Side-chain changes in a nanobody modelled against a CSD domain-containing protein

Target, a CSD domain-containing protein: MAVQGTVKWFNAEKGFGFISPDNGGADVFVHYSEIQSNGYRTLEENQRVEFEIGQGQKGPQAQAVRPL

Starting nanobody (VHH): QVQLVESGGGSVQAGGSLRLSCAASGYISSDFLFGWFRQAPGKEREGVAALLVDDGGTYYADSVKGRFTVSLDNAKNTVYLQMNSLKPEDTALYYCAAVDLSSYSPSKKDYDFYWGQGTQVTVSA

Backbone model:
Amino acid sequence: MAVQGTVKWFNAEKGFGFISPDNGGADVFVHYSEIQSNGYRTLEENQRVEFEIGQGQKGPQAQAVRPL
Amino acid sequence: QVQLVESGGGSVQAGGSLRLSCAASGYISSDFLFGWFRQAPGKEREGVAALLVDDGGTYYADSVKGRFTVSLDNAKNTVYLQMNSLKPEDTALYYCAAVDLSSYSPSKKDYDFYWGQGTQVTVSA
């Protein structure tokens, strides 16, 4: 189930970040490997994205993250 | 394997300060990210601040920038959140979290996350 959101912050050197979903859901963590891009797998603060919320047992995580 | 214990919550009047502590036990490497999250009544959990052990880099939600400071005492494996100029909207249950950034499994799409039980902060007008 895809939702839209805004990147809170992203560390390009370590390849991780945080996304705030538009639907008021809990913030989710993103690993760079989940970024779907034709180029560099990176995000910028305040960037709009579409993603799926994973059902990870240890915490909420973003999957299939696509820059908008 | 990693356990997190928060302390330092309480009640204060607006404009006041509190310092939260998060004591970590177990193995902590330079690949760990420590974070503070909060959940206000009727809202979902939001990220407040984070600190990367490797380089001491810090990250803050816009709503707390300039008021909150996250720090790490490596000798005690304790992460602090200094909260100044507190506002009633800061009222929430505050959680400490740790993420082992090296633990990401692309096949499982999961990290090793560790969570504390939370400490209540209440800010009255």

The site comprised the target's strand aromatics W9, F16, F18, F29 and H31, bordered by polar residues including N11, K14, E34, K58, Q61 and Q63. The binder met it with all three CDRs and part of its framework. All structures and outcomes were computed predictions, not laboratory measurements. Numbering is sequential along each chain rather than by antibody convention. Every change was made to the binder and judged against the working design, the best obtained up to that point.

1. Y104F/D110E, placed in the starting design, left predicted binding about where it was. In CDR3, F104 still lay against target H31 but lacked the hydroxyl that had bonded to target E34. The longer E110 exchanged a hydrogen bond to target Q61 for one to the backbone of Q57. The original bonds therefore seemed dispensable or replaceable. Neither change was kept.

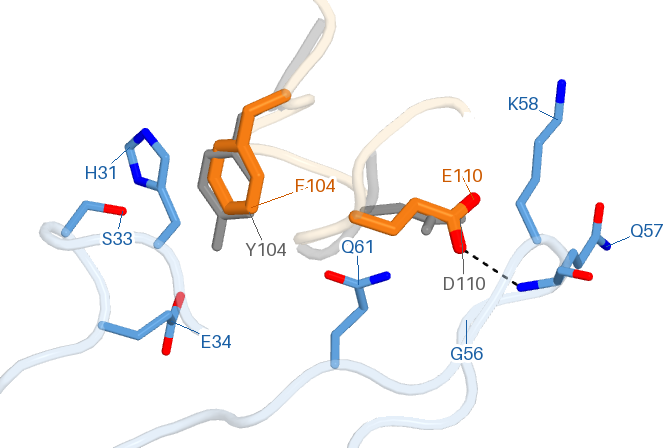
D110E and Y104F near target H31, E34, Q57 and Q61, with old side chains gray, new ones orange and target residues blue. These views use one predicted model apiece and draw its polar contacts as dashes; a bond that most other predictions lack is treated as absent in the text.

2. A50L/D54T/Y59V/Y104P probably left the binder holding the target less tightly, according to the prediction. No reliable pose emerged. The changes removed CDR2's salt bridge from D54 to target K14, the Y59 ring that covered target W9 and F16, and the CDR3 ring beside target H31. Any of these losses could have mattered, and the variant was dropped.

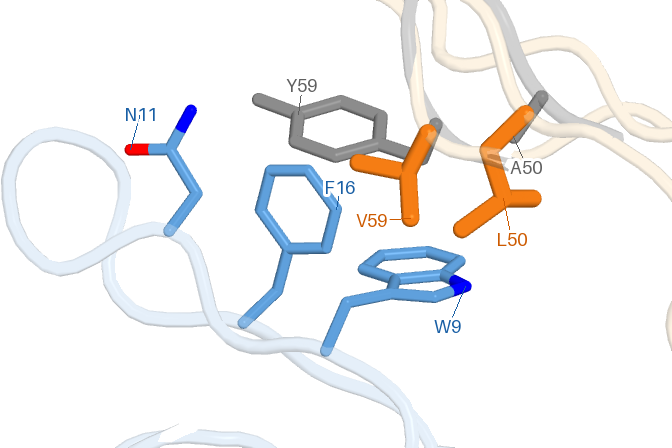
Y59V and A50L near target W9, N11 and F16, with the variant laid onto the earlier design's pose.

3. Predicted binding under K109R/D110E/Y111E was roughly preserved. In CDR3, R109 retained the salt bridge to target E34 and added hydrogen bonds to target Q61 and Q63. E110 stayed against target G56, while E111 gave up the tyrosine's contacts with target F29 and H31. The pose shifted, bringing new salt bridges to target K8 and K14 that may have offset the losses. The working design was unchanged.

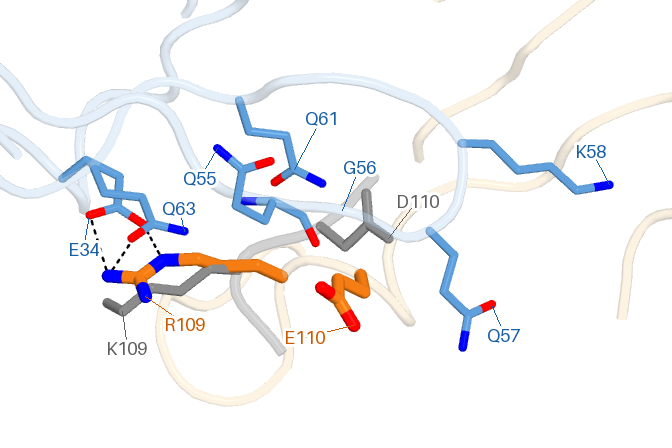
K109R and D110E near target E34, G56, Q61 and Q63.

4. A50L/V99I/Y111E left modelled binding essentially level. In CDR2, L50 touched target F18 where alanine had touched W9. In CDR3, I99 met target F29 as valine had, and E111 again found no stable partner. Binder F37 lost target F18 while binder D62 gained a salt bridge to target K8, suggesting an even trade. The changes were not retained.

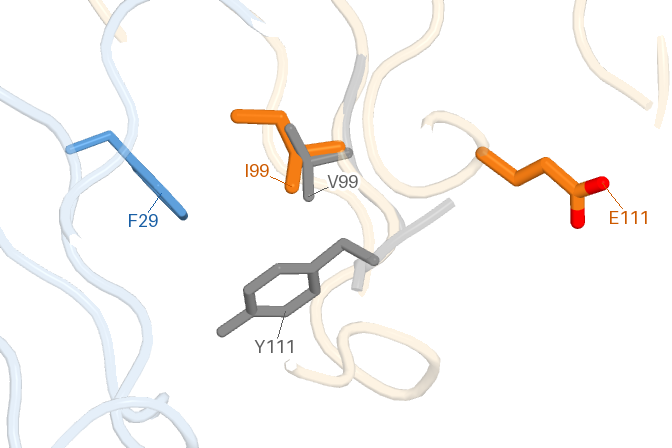
Y111E and V99I near target F29, with the old binder laid onto the new pose.

5. A50L/L52E/K109R/D110E was predicted to bind the target much more tightly. L50 now spanned target W9 and F18. Leucine at CDR2 position 52 had only rested against target K14, whereas glutamate formed a salt bridge with it, hydrogen-bonded to target N11 and touched F16. R109 kept the bridge to target E34, and E110 bonded to the target's Q57 backbone. The other changes had each appeared in neutral variants, which pointed to E52 or to the combination. This became the working design.

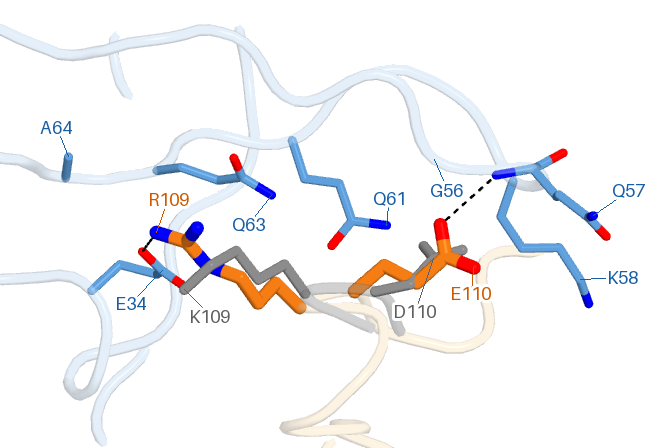
D110E and K109R near target E34, G56, Q57 and Q63.

6. Predicted binding under Y59F/Y104S/R109Y/F113Q was severely impaired. The complex could not be placed with confidence. F59 lacked the hydroxyl that had bonded to target N11, and Y109 lacked the charge that had paired with target E34. CDR3 also surrendered the rings at 104 and 113 that had covered target H31, F18 and F29. These losses could not be separated, and the variant was discarded.

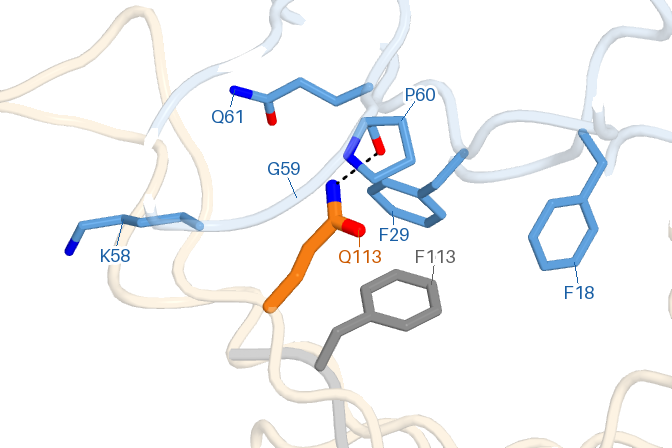
F113Q near target F18, F29 and Q61.

7. L50I/L101S/E110Q shifted predicted binding sharply for the worse. I50, which branches closer to the backbone than leucine, kept target W9 but missed F18. In CDR3, the small, polar S101 kept target F16 but lost F29. Q110 left target G56 and Q57 for Q61, and framework hydrogen bonds to target K8 and D27 disappeared. Thinner coverage of the aromatic face was a plausible cause. Nothing was carried forward.

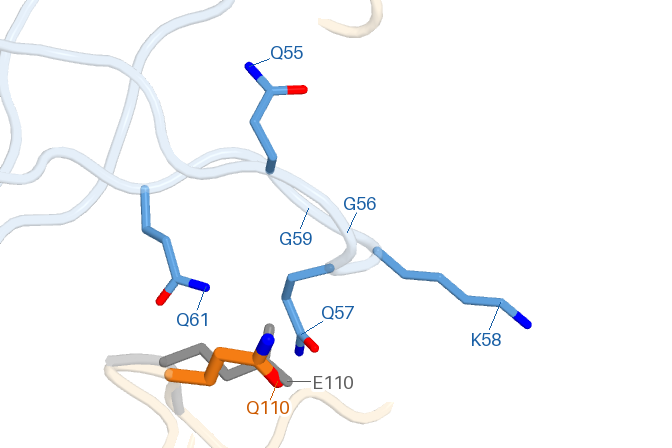
E110Q near target G56, Q57 and Q61.

8. D55W/L101E/Y111V/D112W probably left the binder attached far less tightly in the model. The tryptophans, in CDR2 and CDR3, removed salt bridges to target K14 and K58, and W55 only grazed its lysine. E101 gained a bridge to target K14 but abandoned F29, while V111 lost target H31 and Q61. Bulk appeared a poor substitute for charge beside these lysines, although no change was isolated. The working design stood.

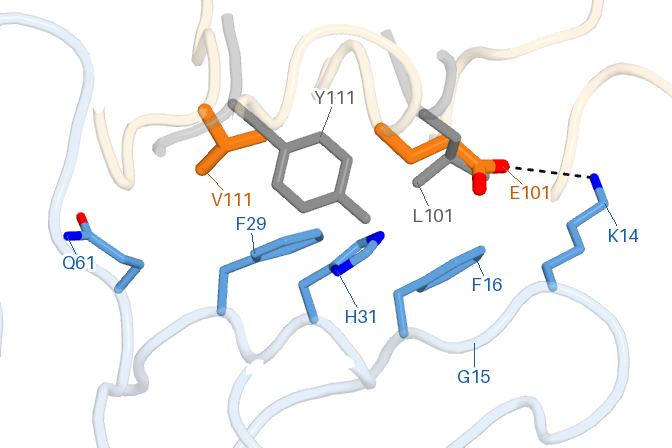
Y111V and L101E near target K14, F16, F29 and H31.

9. Computed binding under L33F/L50F/Y59W/R109Y was greatly weakened. No trustworthy pose was obtained. CDR1 residue L33 and CDR2 residues L50 and Y59 had fitted against target W9, F16 and F18, and enlarging them together may have crowded that surface. Y109 again removed the charge facing target E34. The variant was set aside.

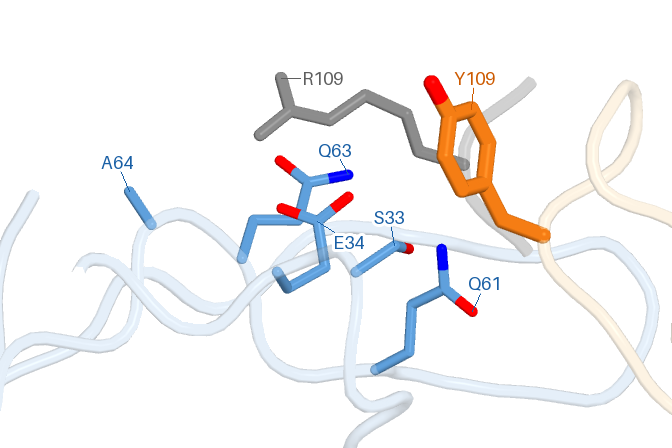
R109Y near target E34, Q61 and Q63.

10. G57T/V99I/Y104F shifted predicted binding favorably. I99, one carbon larger than valine, reached target F18 as well as F29. F104 stayed on target H31 without the hydrogen bonds to S33 and E34, and CDR2 position 57 made no lasting contact before or after. Fuller hydrophobic packing may have helped, though V99I and Y104F had each appeared in neutral variants of the starting design. All three changes entered the working design.

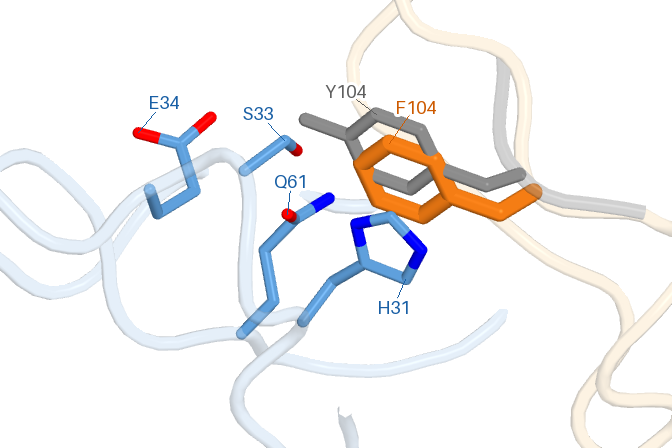
Y104F near target H31, S33 and E34.

11. E52P/L101V/F104M was expected to leave the binder gripping the target much less tightly. P52 touched only target F16, having lost the salt bridge to K14 and the hydrogen bond to N11. The shorter V101 reached target F29 but not F16, while M104 remained against target H31. The lost carboxylate and reduced reach offered the likeliest explanations. The changes were rejected.

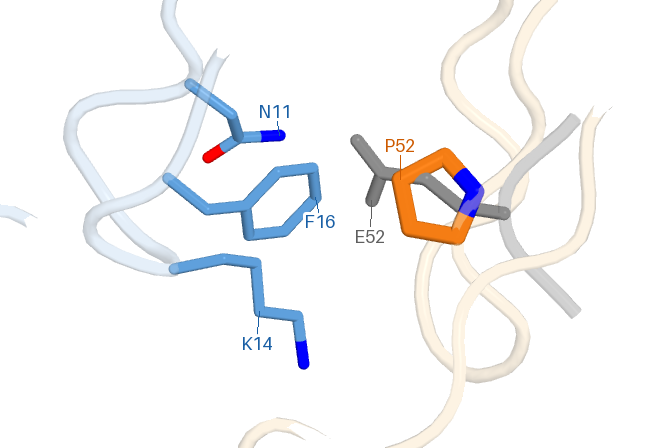
E52P near target N11, K14 and F16.

12. Predicted binding under K108T/Y111E was improved. CDR3 position 108 had no steady partner as either residue. Y111 had touched target F29 and bonded to the target's P60 backbone, whereas E111 lay against F29 and H31 and hydrogen-bonded to Q61. Glutamate here had made no stable contact in variants 3 and 4, so its fit seemingly depended on the surrounding residues. An indirect effect of T108 remained possible. Both changes joined the working design.

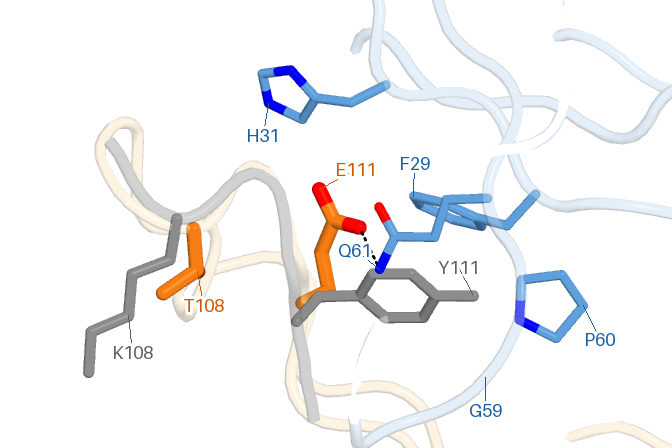
Y111E and K108T near target F29, H31, P60 and Q61.

13. L50I/I99V/L101F/E110D moved predicted binding strongly in the unfavorable direction. The model settled on no dependable pose. In earlier structures, I50 and V99 had both fallen short of target F18, and D110 had not bonded to the target's Q57 backbone. F101 added a rigid ring where leucine had fitted against target F16 and F29. Any of these might have contributed, and none was kept.

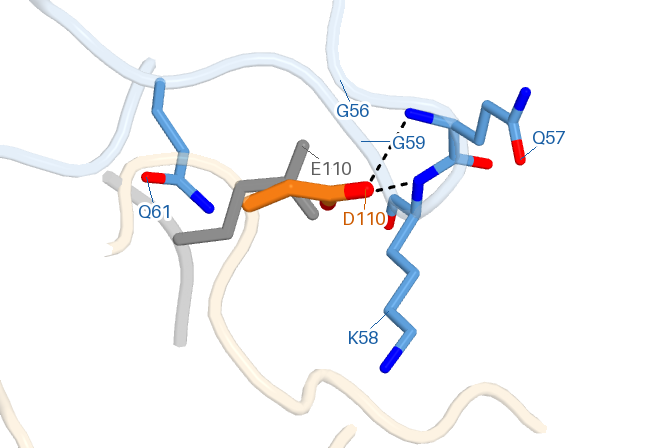
E110D near target G56, Q57 and Q61.

14. L50A/E111Y, which restored two starting residues, was predicted to leave the binder far less tightly bound. A50 kept target W9 but lost F18, and the backbone hydrogen bond from binder Y60 to target W9 vanished. Y111 made ample contact with target F29, H31 and Q61, although binder E110 lost its bond to target Q57. Because tyrosine had served in earlier working designs, the shortened side chain at 50 was the stronger suspect. The working design was retained.

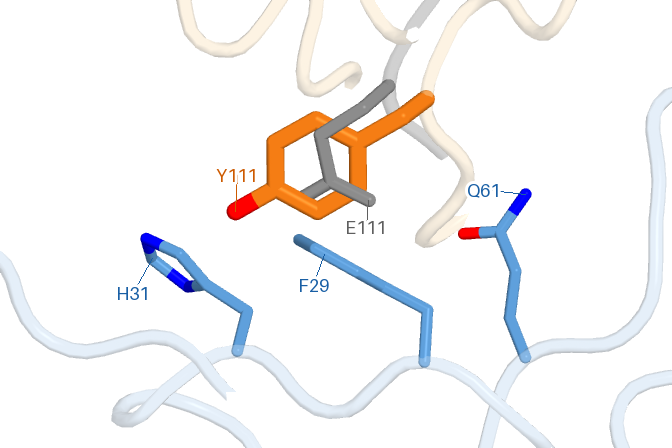
E111Y near target F29, H31 and Q61.

15. Modelled binding under Y59H/L101I was impaired. The smaller H59 ring held target W9 but lost F16 and the hydrogen bond to N11. I101 preserved leucine's contacts with target F16 and F29 and added K14, while binder E111 lost target H31 and Q61. The deficit could thus have arisen at position 59 or from a disturbed CDR3. The pair was not adopted.

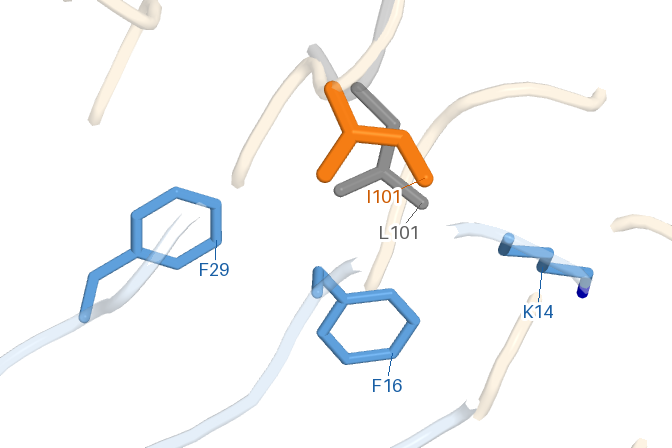
L101I near target K14, F16 and F29.

16. Y59A/I99L/L101V/F104Y produced a large unfavorable shift in predicted binding. The pose was too uncertain to assign contacts. A59 removed the ring and hydroxyl that had engaged target W9, F16 and N11, while L99 and V101 reshaped the hydrophobic patch over target F29. Y104 had been tolerated before and seemed the least likely cause. The variant was dropped.

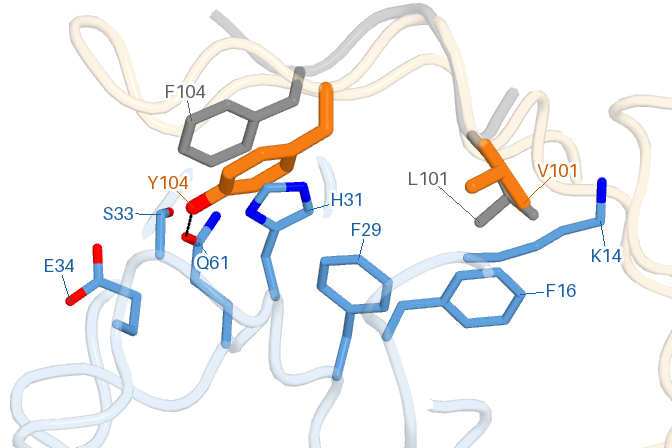
F104Y and L101V near target F16, F29, H31 and E34.

17. L33N/E52Y probably left the binder with a much weaker hold on the target, as modelled. N33 still touched target F16, but with a polar amide. Y52 lay against target N11, K14 and F16 and bonded to the F16 backbone, yet could not form the salt bridge to K14. Binder Y59 lost target F16, and binder I99 moved from target F29 to F16. The new ring apparently did not compensate for the lost charge or leucine. Neither change was carried forward.

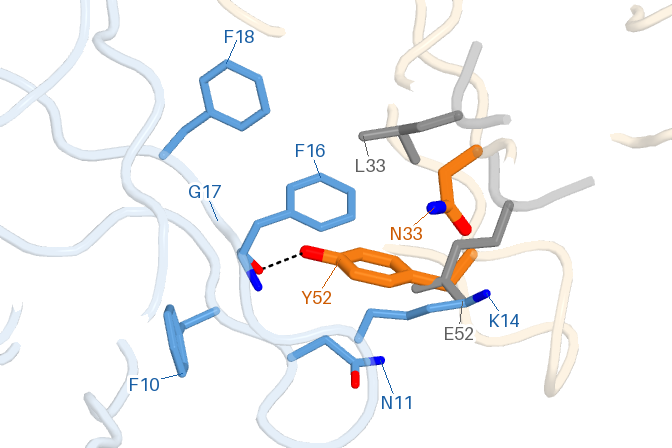
E52Y and L33N near target N11, K14 and F16.

18. Predicted binding under L33D/L50F was heavily impaired. No credible pose was found. D33 put a charge where leucine had covered target F16, which would be costly to bury. F50 may have been too bulky for the space at target W9 and F18, consistent with variant 9, though it was never tested alone. The working design stayed as it was.

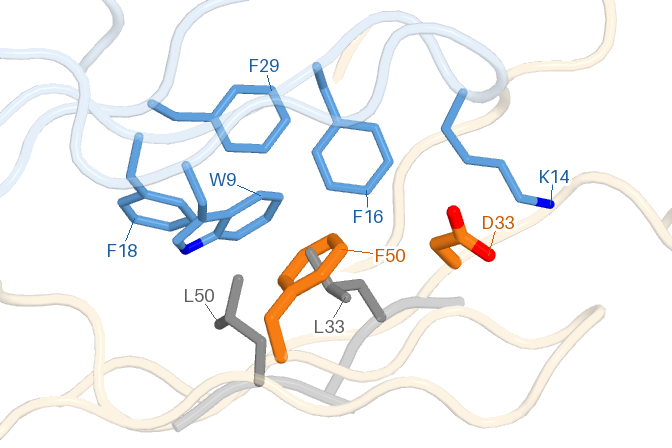
L50F and L33D near target W9, F16 and F18.

The best design overall was variant 12, carrying A50L/L52E/G57T/V99I/Y104F/K108T/K109R/D110E/Y111E. It had a confidently modelled interface and was predicted to bind far better than the start.

Final sequence: QVQLVESGGGSVQAGGSLRLSCAASGYISSDFLFGWFRQAPGKEREGVALLEVDDGTTYYADSVKGRFTVSLDNAKNTVYLQMNSLKPEDTALYYCAAIDLSSFSPSTREEDFYWGQGTQVTVSA

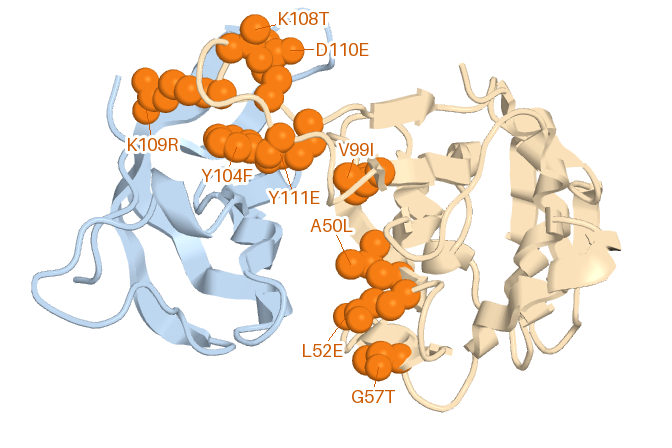
The whole final complex, with the target pale blue, the binder pale orange and side chains that differ from the start as orange spheres.

The predictions favored a binder that covered the target's aromatic face with closely fitted hydrophobic side chains, although changes always came in groups and individual roles were inferred. Binder L50 spanned target W9 and F18, I99 spanned F18 and F29, L101 spanned F16 and F29, and L33 rested on F16. Binder Y59 supplied a ring for target W9 and F16 and a hydroxyl for N11. Binder F104 and F113 covered target H31 and F29, with no evident need for a hydroxyl at 104.

Around that face, the predictions favored complementary charges: binder E52 and D54 at target K14, D112 at K58, and a basic residue at 109 facing E34. Glutamates at binder 110 and 111 offered hydrogen bonds to target Q57 and Q61, but their value depended on context. The changes to avoid were those recurring in variants with weaker predicted binding: replacing L33, L50, Y59 or L101, even with similar residues, or removing the charge at 52 or 109.